A nanobody against a CmcJ-like methyltransferase from Blumeria

The surface this nanobody covers on the Blumeria CmcJ-like methyltransferase consists of beta strands, two helical stretches and nearby loops, where hydrophobic side chains lie among charged ones. All structures here are computed, and each effect on binding is a judgment from how a prediction scores the interface, with nothing measured.

Target sequence: MAAALTSTFYFMKKDPLHLVEKPYELNYEPQVGQPRTNMTISPVKDLSVTDIRNSKSKYSFEKNGFEVVNIDSPLTHAEYDDETKVIEVYFSKVAEVLKKFLGAERVQVFDYMVCSREMLHVPDVRADTTPQQTRKLIERMNFNEAETLLKKRHQYINVWKPLRGPVEEWPLALCDPSSVEKSDYIARDYVEVDSYIETYHLYQRPSQKWYYLSNQTEQEAWVFLQSDSKPDSKMGVPHCSIPVRQNREHKGMLRESIEVRVLAFYDEEQT

Starting nanobody: QVQLQESGGGLVQPGGSLRLSCAASGTDIEYTHFGWYRQAPGKERELVASIKFYGRTRYAESVEGRFTISRDNVKNTLYLQMNSLKPEDTAMYYCRDFNSSSWGQGTQVTVSS

A model of the two together, with the target as the first chain:
Amino acid sequence: MAAALTSTFYFMKKDPLHLVEKPYELNYEPQVGQPRTNMTISPVKDLSVTDIRNSKSKYSFEKNGFEVVNIDSPLTHAEYDDETKVIEVYFSKVAEVLKKFLGAERVQVFDYMVCSREMLHVPDVRADTTPQQTRKLIERMNFNEAETLLKKRHQYINVWKPLRGPVEEWPLALCDPSSVEKSDYIARDYVEVDSYIETYHLYQRPSQKWYYLSNQTEQEAWVFLQSDSKPDSKMGVPHCSIPVRQNREHKGMLRESIEVRVLAFYDEEQT
Amino acid sequence: QVQLQESGGGLVQPGGSLRLSCAASGTDIEYTHFGWYRQAPGKERELVASIKFYGRTRYAESVEGRFTISRDNVKNTLYLQMNSLKPEDTAMYYCRDFNSSSWGQGTQVTVSS
């Protein structure tokens, strides 16, 4: 029975205020009397997380919205600090791998984040886009081609991998969207001074099934869905980093990871 | 398609300041990853500052604390504020749209006494 651990997850708390005021978080100093957020995030302790290390073949992008894919790093560990090389070399590698993996006509890598883990907080459970936000991204990033691209089936996909492994703390946990009620996905605005994005936070429900990959290496990447334009498709895969109870005497390396975000486009409309 | 036009370069004394502008068309700077590069004579072009989708910024170590990248989404214009300029900042400065891999034509910055 060593195929699971327990951890604490941080979910949005139900609040009657959200019946009349959309959830939001401001990333700037609010005006007098305006709260920085109207959301409450609450811990849920002792949630079970299934380790798929010895059962990876049971999970697929088509079935679960997530899959472990091998990506040989085209850069040395130190080169991931060079933004030009990440954009010119790593983006190209990810696009190549994903185009073959998905059978997509086109893959557009549009964002990335390199994290060197010094934070003491667990990120909130979320999905990174809504269908409306994904359409907005396609329109704004593809200015002259937007009308054509929006008529095609499209997906927003994340690719997450360690920069060095094995991952001993703060692994990424993923929830199977088929185990999540659509009503538990709560749209919220993350508001900057001159822009905003719409993402999901989640209410917790005991039926939600969580997964992680123990001792994840720098060649093993999570590929997971955040939106799909096909009718009746899966919702975005909820995810967050979780604290793993490890040897407290461990003076190991900080978890370092790279996440890229991509838009995938397919030939002609799907049925 | 994407067109980028830099301006604001010139001759300045050490310790001085300049503000570079990059006017963009055919793209939406709010939703695009942009960078400022520079190329000194006889050297490779190097990234000095970038601003991501969502507004997160990054800087080369040689300019951190002295240069500030920003954008004006209404004017669709990218800026580089350069303070405490040094002779080693002398270079042709280029803006780049990472999404389209488009470059501007460049603007010269010369720092000399």

Numbering runs sequentially along each chain rather than by an antibody scheme, and "position" always refers to the binder. One target helix presents D81, E83, T84, I87, E88 and F91, and the other K136, L137, R140 and M141. The strands contribute F110 through M113, and I197. Of the binder's three variable loops, CDR1 starts against the helix carrying R140, CDR2 lies mainly on the strands, and CDR3 reaches the target's I87 and E88. Each step starts from, and is compared with, the best design so far.

Step 1 changes K to R at position 52, in CDR2, and ranks about the same. Both side chains rest on the target's Y112 and hydrogen bond to its backbone. Arginine adds a bond to Y112, while the binder's F53 loses contact with the target's L137. Lysine stays.

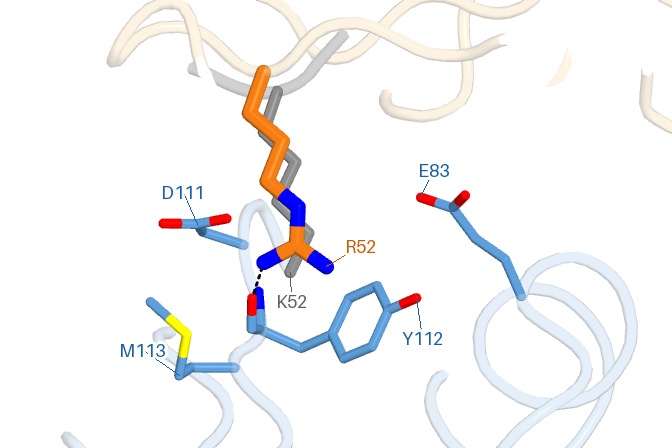
K to R at position 52, with the old side chain gray, the new one orange, and target residues E83, D111, Y112 and M113 blue. The close-ups each come from a single predicted structure, whose polar contacts are dashed; the discussion ignores those that don't recur across predictions.

Step 2 combines K to Q at position 52, Y to T at position 54 and F to G at position 98, and is expected to be a far weaker binder. The original residues touch the target's Y112, I197 and I87, respectively, and the variant cannot be placed reliably. Removing two aromatic rings and a charge plausibly strips away too much support. The set is dropped.

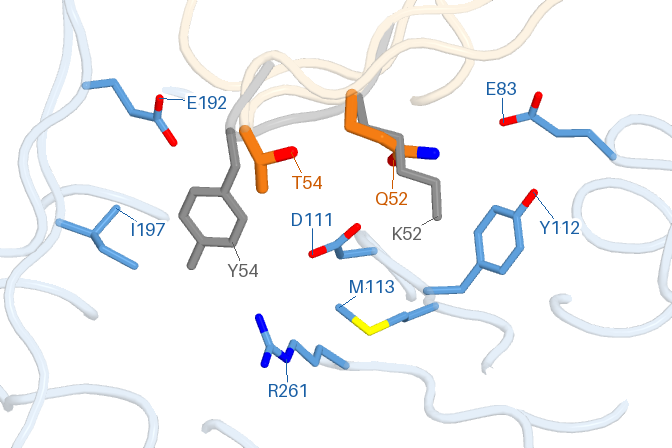
K to Q at position 52 and Y to T at position 54, laid onto the earlier design's pose near target Y112 and I197.

Step 3 makes G to A at position 26, K to R at position 52 and R to G at position 56. It ranks far worse and is discarded. The binder's G26 and R56 only graze the target's F143 and M113, so contacts do not explain why its placement becomes uncertain. Moving glycines in and out might alter loop shape.

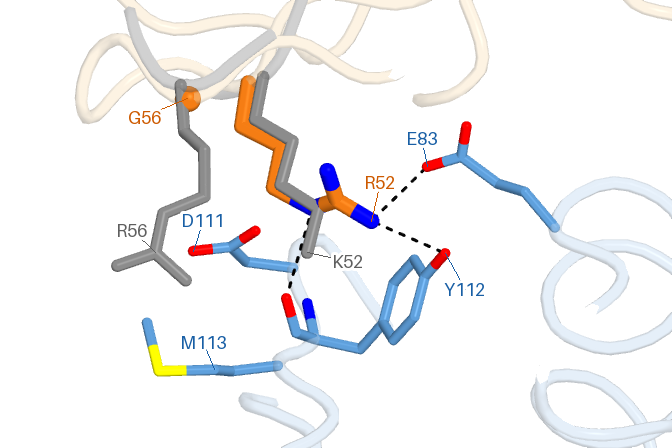
K to R at position 52 and R to G at position 56, near target Y112 and M113.

Step 4 brings D to Y at position 28, K to R at position 52 and N to S at position 99, and is about level by the score. Position 28 trades its salt bridge with the target's R140 for packing against R140 and F143, and arginine behaves as in step 1. Serine gives up hydrogen bonds to the target's Q108 and M141 backbone. These effects may be small or may cancel, and the starting design stands.

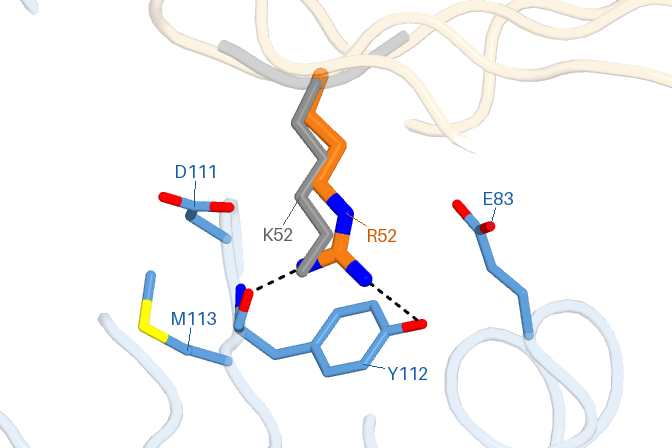
K to R at position 52, beside target D111, Y112 and M113.

Step 5, Y to V at position 54 with F to A at position 98, greatly underperforms in silico. Without the rings that meet the target's I197 and I87, no dependable binding arrangement emerges. Step 2 shrinks the same pair, which suggests that at least one needs bulk. Neither substitution is kept.

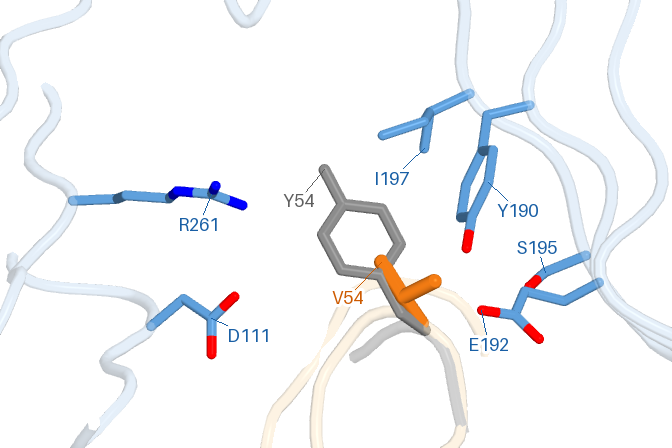
Y to V at position 54, near target E192 and I197.

Step 6 changes Y to W at position 54 and is expected to be a stronger binder. Tyrosine lies against the target's I197, while the larger indole also reaches E192 and Y196. That broader packing appears to outweigh a lost hydrogen bond from the binder's N73 to the target's D194. This becomes the best design so far.

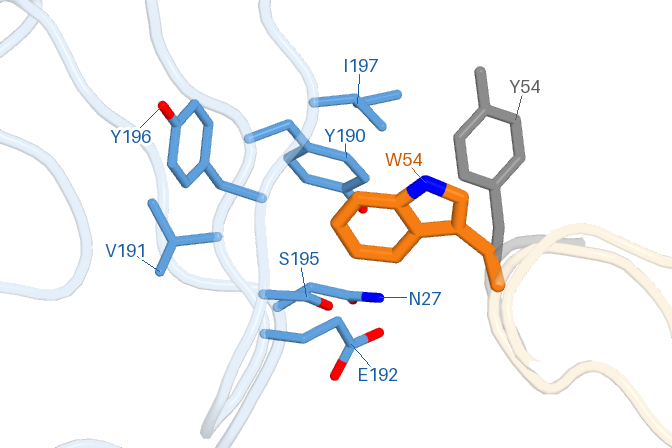
Y to W at position 54, with target E192, Y196 and I197.

Step 7 introduces T to N at position 27, Y to R at position 31 and N to P at position 99, and is computed to be highly unfavorable. Positions 27 and 99 only brush the target beforehand, but the binder's Y31 hydrogen bonds to the target's K136 and nestles against L137, R140 and M141. Arginine could be repelled by this positive neighborhood, and proline could distort CDR3. The variant has no trustworthy placement to confirm either idea and is dropped.

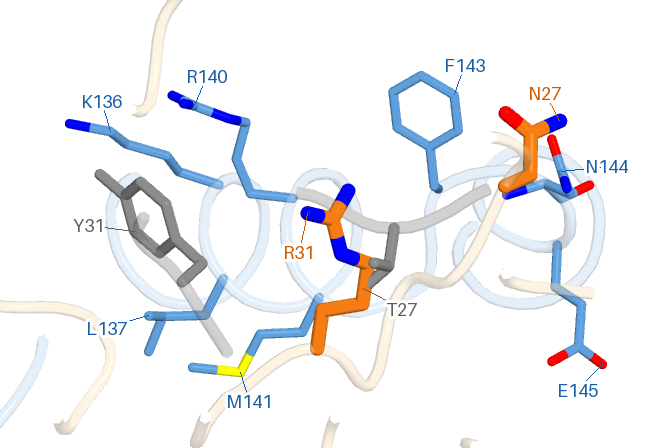
Y to R at position 31 and T to N at position 27, laid onto the earlier design's pose near target K136, R140 and F143.

Step 8 makes G to N at position 26, Y to F at position 31 and S to T at position 50, and ranks far worse. Phenylalanine lacks the hydroxyl for bonding to the target's K136, while threonine adds a methyl where serine bonds to the target's E83. Losing the peripheral glycine may also matter. The modelled complex is too uncertain to separate these causes, and none of the substitutions carries forward.

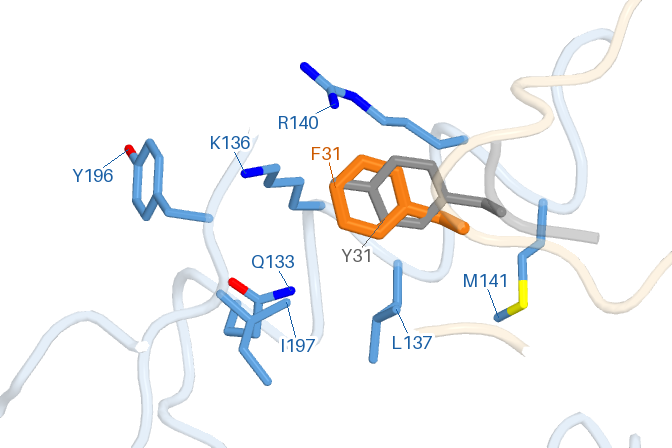
Y to F at position 31, with target K136, L137, R140 and M141.

Step 9 pairs K to R at position 52 with W to A at position 54 and is inferior by the score. Arginine gains a salt bridge to the target's E83, but alanine scarcely reaches E192 and I197. Since arginine alone makes little difference in step 1, the missing indole is the likelier cause. The step 6 design stays.

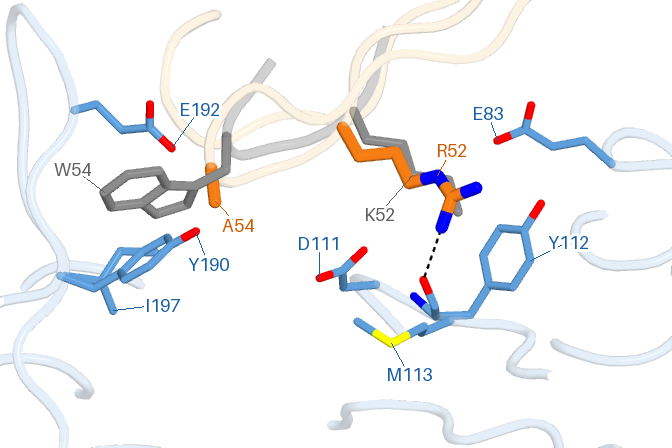
W to A at position 54 and K to R at position 52, near target E83, Y112, E192 and I197.

Step 10 tries D to P at position 28, S to F at position 50 and F to W at position 98, and is expected to bind far more weakly. Proline cannot keep the salt bridge to the target's R140, phenylalanine cannot replace serine's bond to E83, and tryptophan may crowd I87. Any of these could explain why the binder finds no convincing fit. All are discarded.

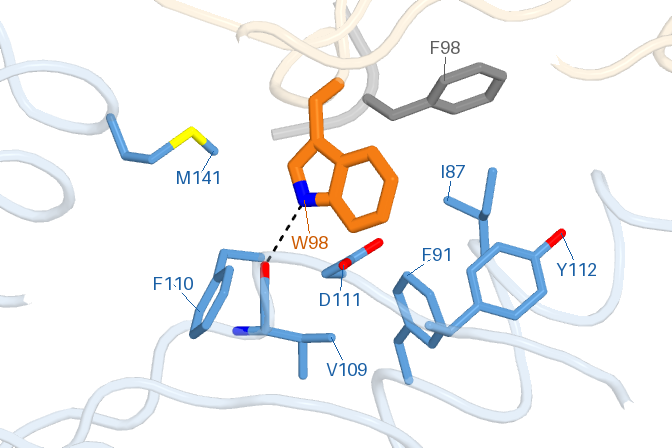
F to W at position 98, near target I87, F91 and F110.

Step 11 combines K to R at position 52, F to L at position 53 and R to K at position 58, and outperforms the best design so far in silico. Arginine preserves the hold on the target's Y112. Leucine settles against the target's F110, whereas phenylalanine meets L137 and M141. Position 58 switches its hydrogen bond from the target's Y112 to the backbone of D81. CDR2 may fit better as a whole, but no single substitution can take the credit. All three carry forward.

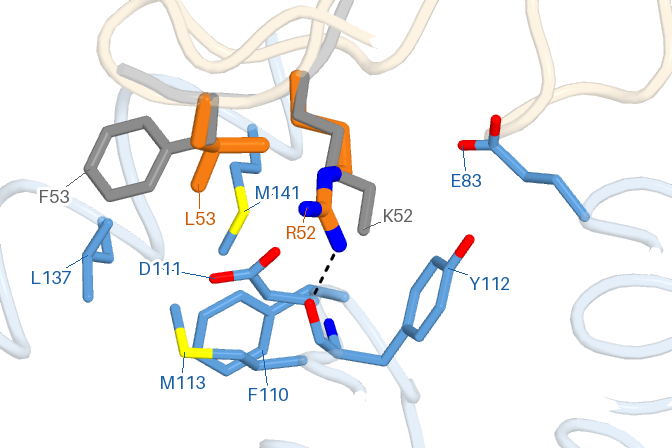
K to R at position 52 and F to L at position 53, with target F110, Y112, L137 and M141.

Step 12, D to E at position 28 with S to Y at position 50, is computed to be very unfavorable and is dropped. Glutamate retains the charge that pairs with the target's R140, but tyrosine puts a large ring where serine bonds to the target's E83. As in steps 8 and 10, the binder cannot be docked with confidence. Position 50 may have little spare room, although it never changes alone.

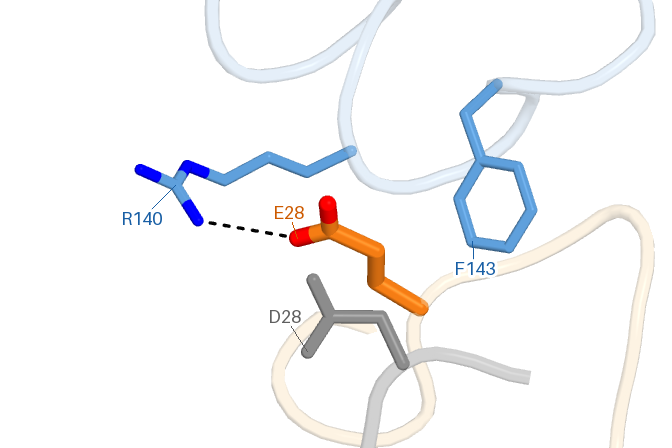
D to E at position 28, beside target R140 and F143.

Step 13 makes F to M at position 98 and N to L at position 99, and ranks better. Flexible methionine keeps contact with the target's I87 and extends to E83. Leucine replaces an asparagine that by now has no stable partner, and meets the target's F91 and F110, a natural match for a hydrophobic side chain. Meanwhile the binder's H33 leaves the target's E83 to hydrogen bond with D111 and the F110 backbone. Both the packing and this rearrangement may contribute, and the pair is kept.

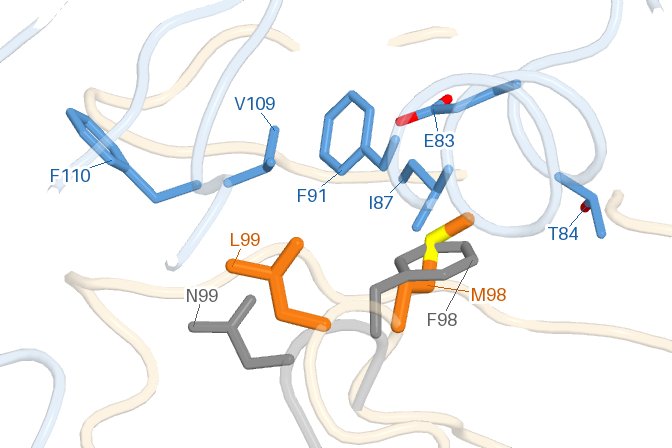
F to M at position 98 and N to L at position 99, with target E83, I87, F91 and F110.

Step 14 brings G to A at position 55, K to R at position 58 and R to Y at position 96, and is expected to be a weaker binder. Position 58 still bonds to the target's D81 backbone, and position 55 loses only a glancing contact with D194. Tyrosine reduces the salt bridge with the target's E88 to a hydrogen bond, a plausible cost, and the binder's H33 loses its bond to the target's D111. The step 13 design stays.

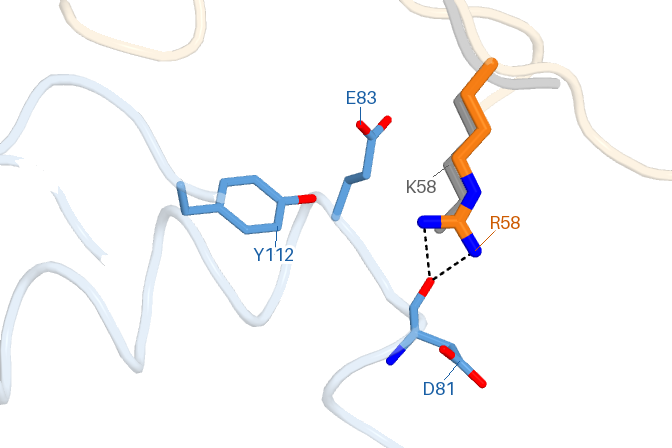
K to R at position 58, near target D81, E83 and Y112.

Step 15 changes R to W at position 52 and K to A at position 58, and underperforms in silico. Tryptophan covers the target's Y112 and M113 but forfeits the backbone hydrogen bond, and alanine loses the bond to D81. The binder's H33 also returns to the target's E83. Removing positive hydrogen bond donors probably suits this acidic area poorly. Neither substitution is retained.

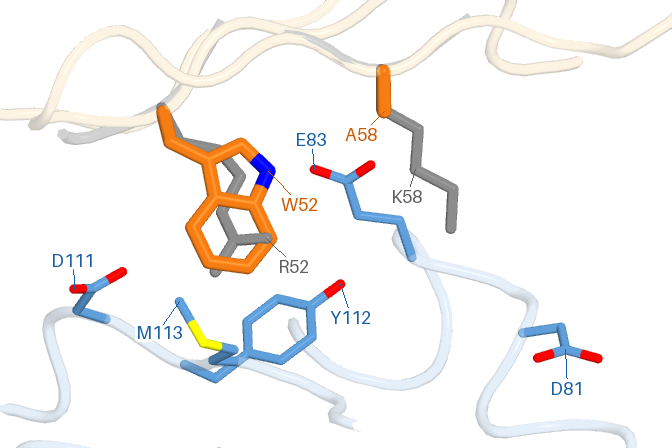
R to W at position 52 and K to A at position 58, with target D81, E83, Y112 and M113.

Step 16 combines Y to L at position 31, L to F at position 53 and K to D at position 58, and is far inferior by the score. Leucine still touches the target's R140 and M141 but loses K136 and L137. Aspartate gives up the bond to the target's D81 and sets a negative charge beside E83. Phenylalanine packs more widely, apparently without making up for these costs. The set is dropped.

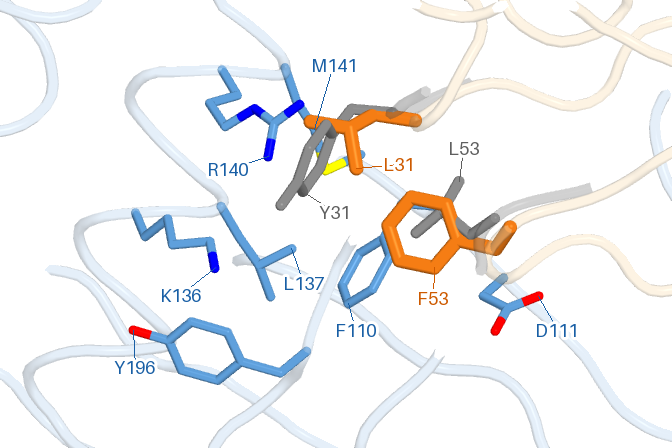
Y to L at position 31 and L to F at position 53, near target F110, K136, L137 and M141.

Step 17 makes D to T at position 28 and R to Y at position 52, and ranks worse. Threonine swaps the salt bridge with the target's R140 for a bond to its backbone. Tyrosine bonds to the target's E83 and Y112 but misses the Y112 backbone, and the binder's H33 again leaves the strand. As in step 15, a ring at position 52 may unsettle the neighboring hydrogen bonds. Neither substitution is kept.

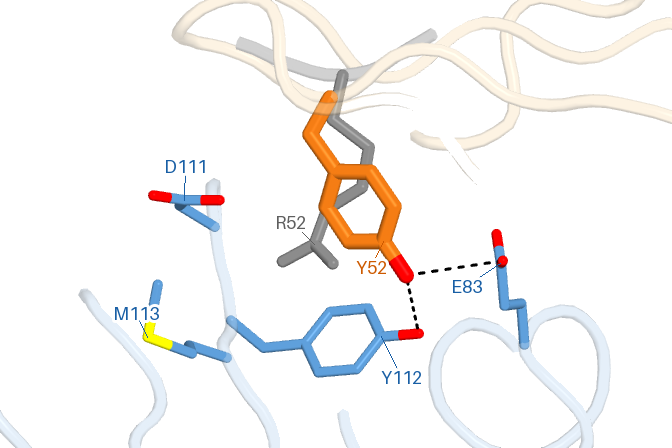
R to Y at position 52, with target E83, D111, Y112 and M113.

The best design overall comes from step 13 and ranks far better than the start, with a confidently predicted interface. It differs by R52, L53, W54, K58, M98 and L99.

Final nanobody: QVQLQESGGGLVQPGGSLRLSCAASGTDIEYTHFGWYRQAPGKERELVASIRLWGRTKYAESVEGRFTISRDNVKNTLYLQMNSLKPEDTAMYYCRDMLSSSWGQGTQVTVSS

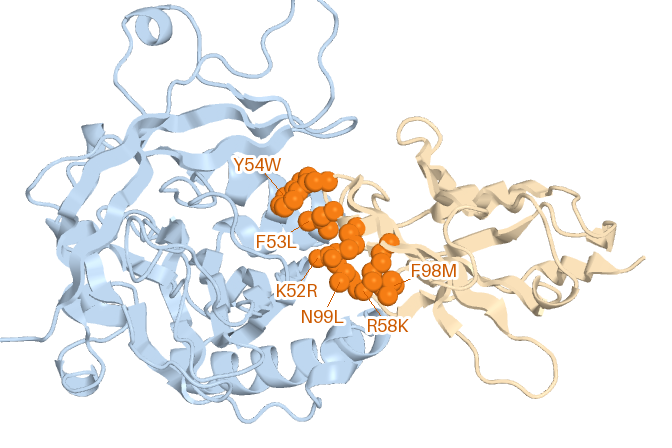
The final complex, with the target pale blue, the binder pale orange, and side chains that differ from the start as orange spheres.

Against this target, the predictions favor hydrophobic coverage framed by matching polar groups. The clearest case is a large aromatic at position 54, against the target's I197. As parts of combined substitutions, they also favor leucine at position 53 against F110 and M141, methionine at position 98 against I87, and leucine at position 99 against F91 and F110.

Around that packing, they favor positive donors at positions 52 and 58 for the target's Y112 and D81 backbones, and arginine at position 96 for E88. The best design also keeps tyrosine at position 31 on the target's K136 helix, histidine at position 33 on the strand, and a small serine at position 50 beside E83. An acid at position 28 suits the target's R140, though step 4 suggests it is replaceable. With the caution that these lessons come from grouped substitutions, the predictions argue against small residues at positions 54 and 98, added bulk at position 50, rings at position 52, replacing the tyrosine at position 31, and negative charge at position 58.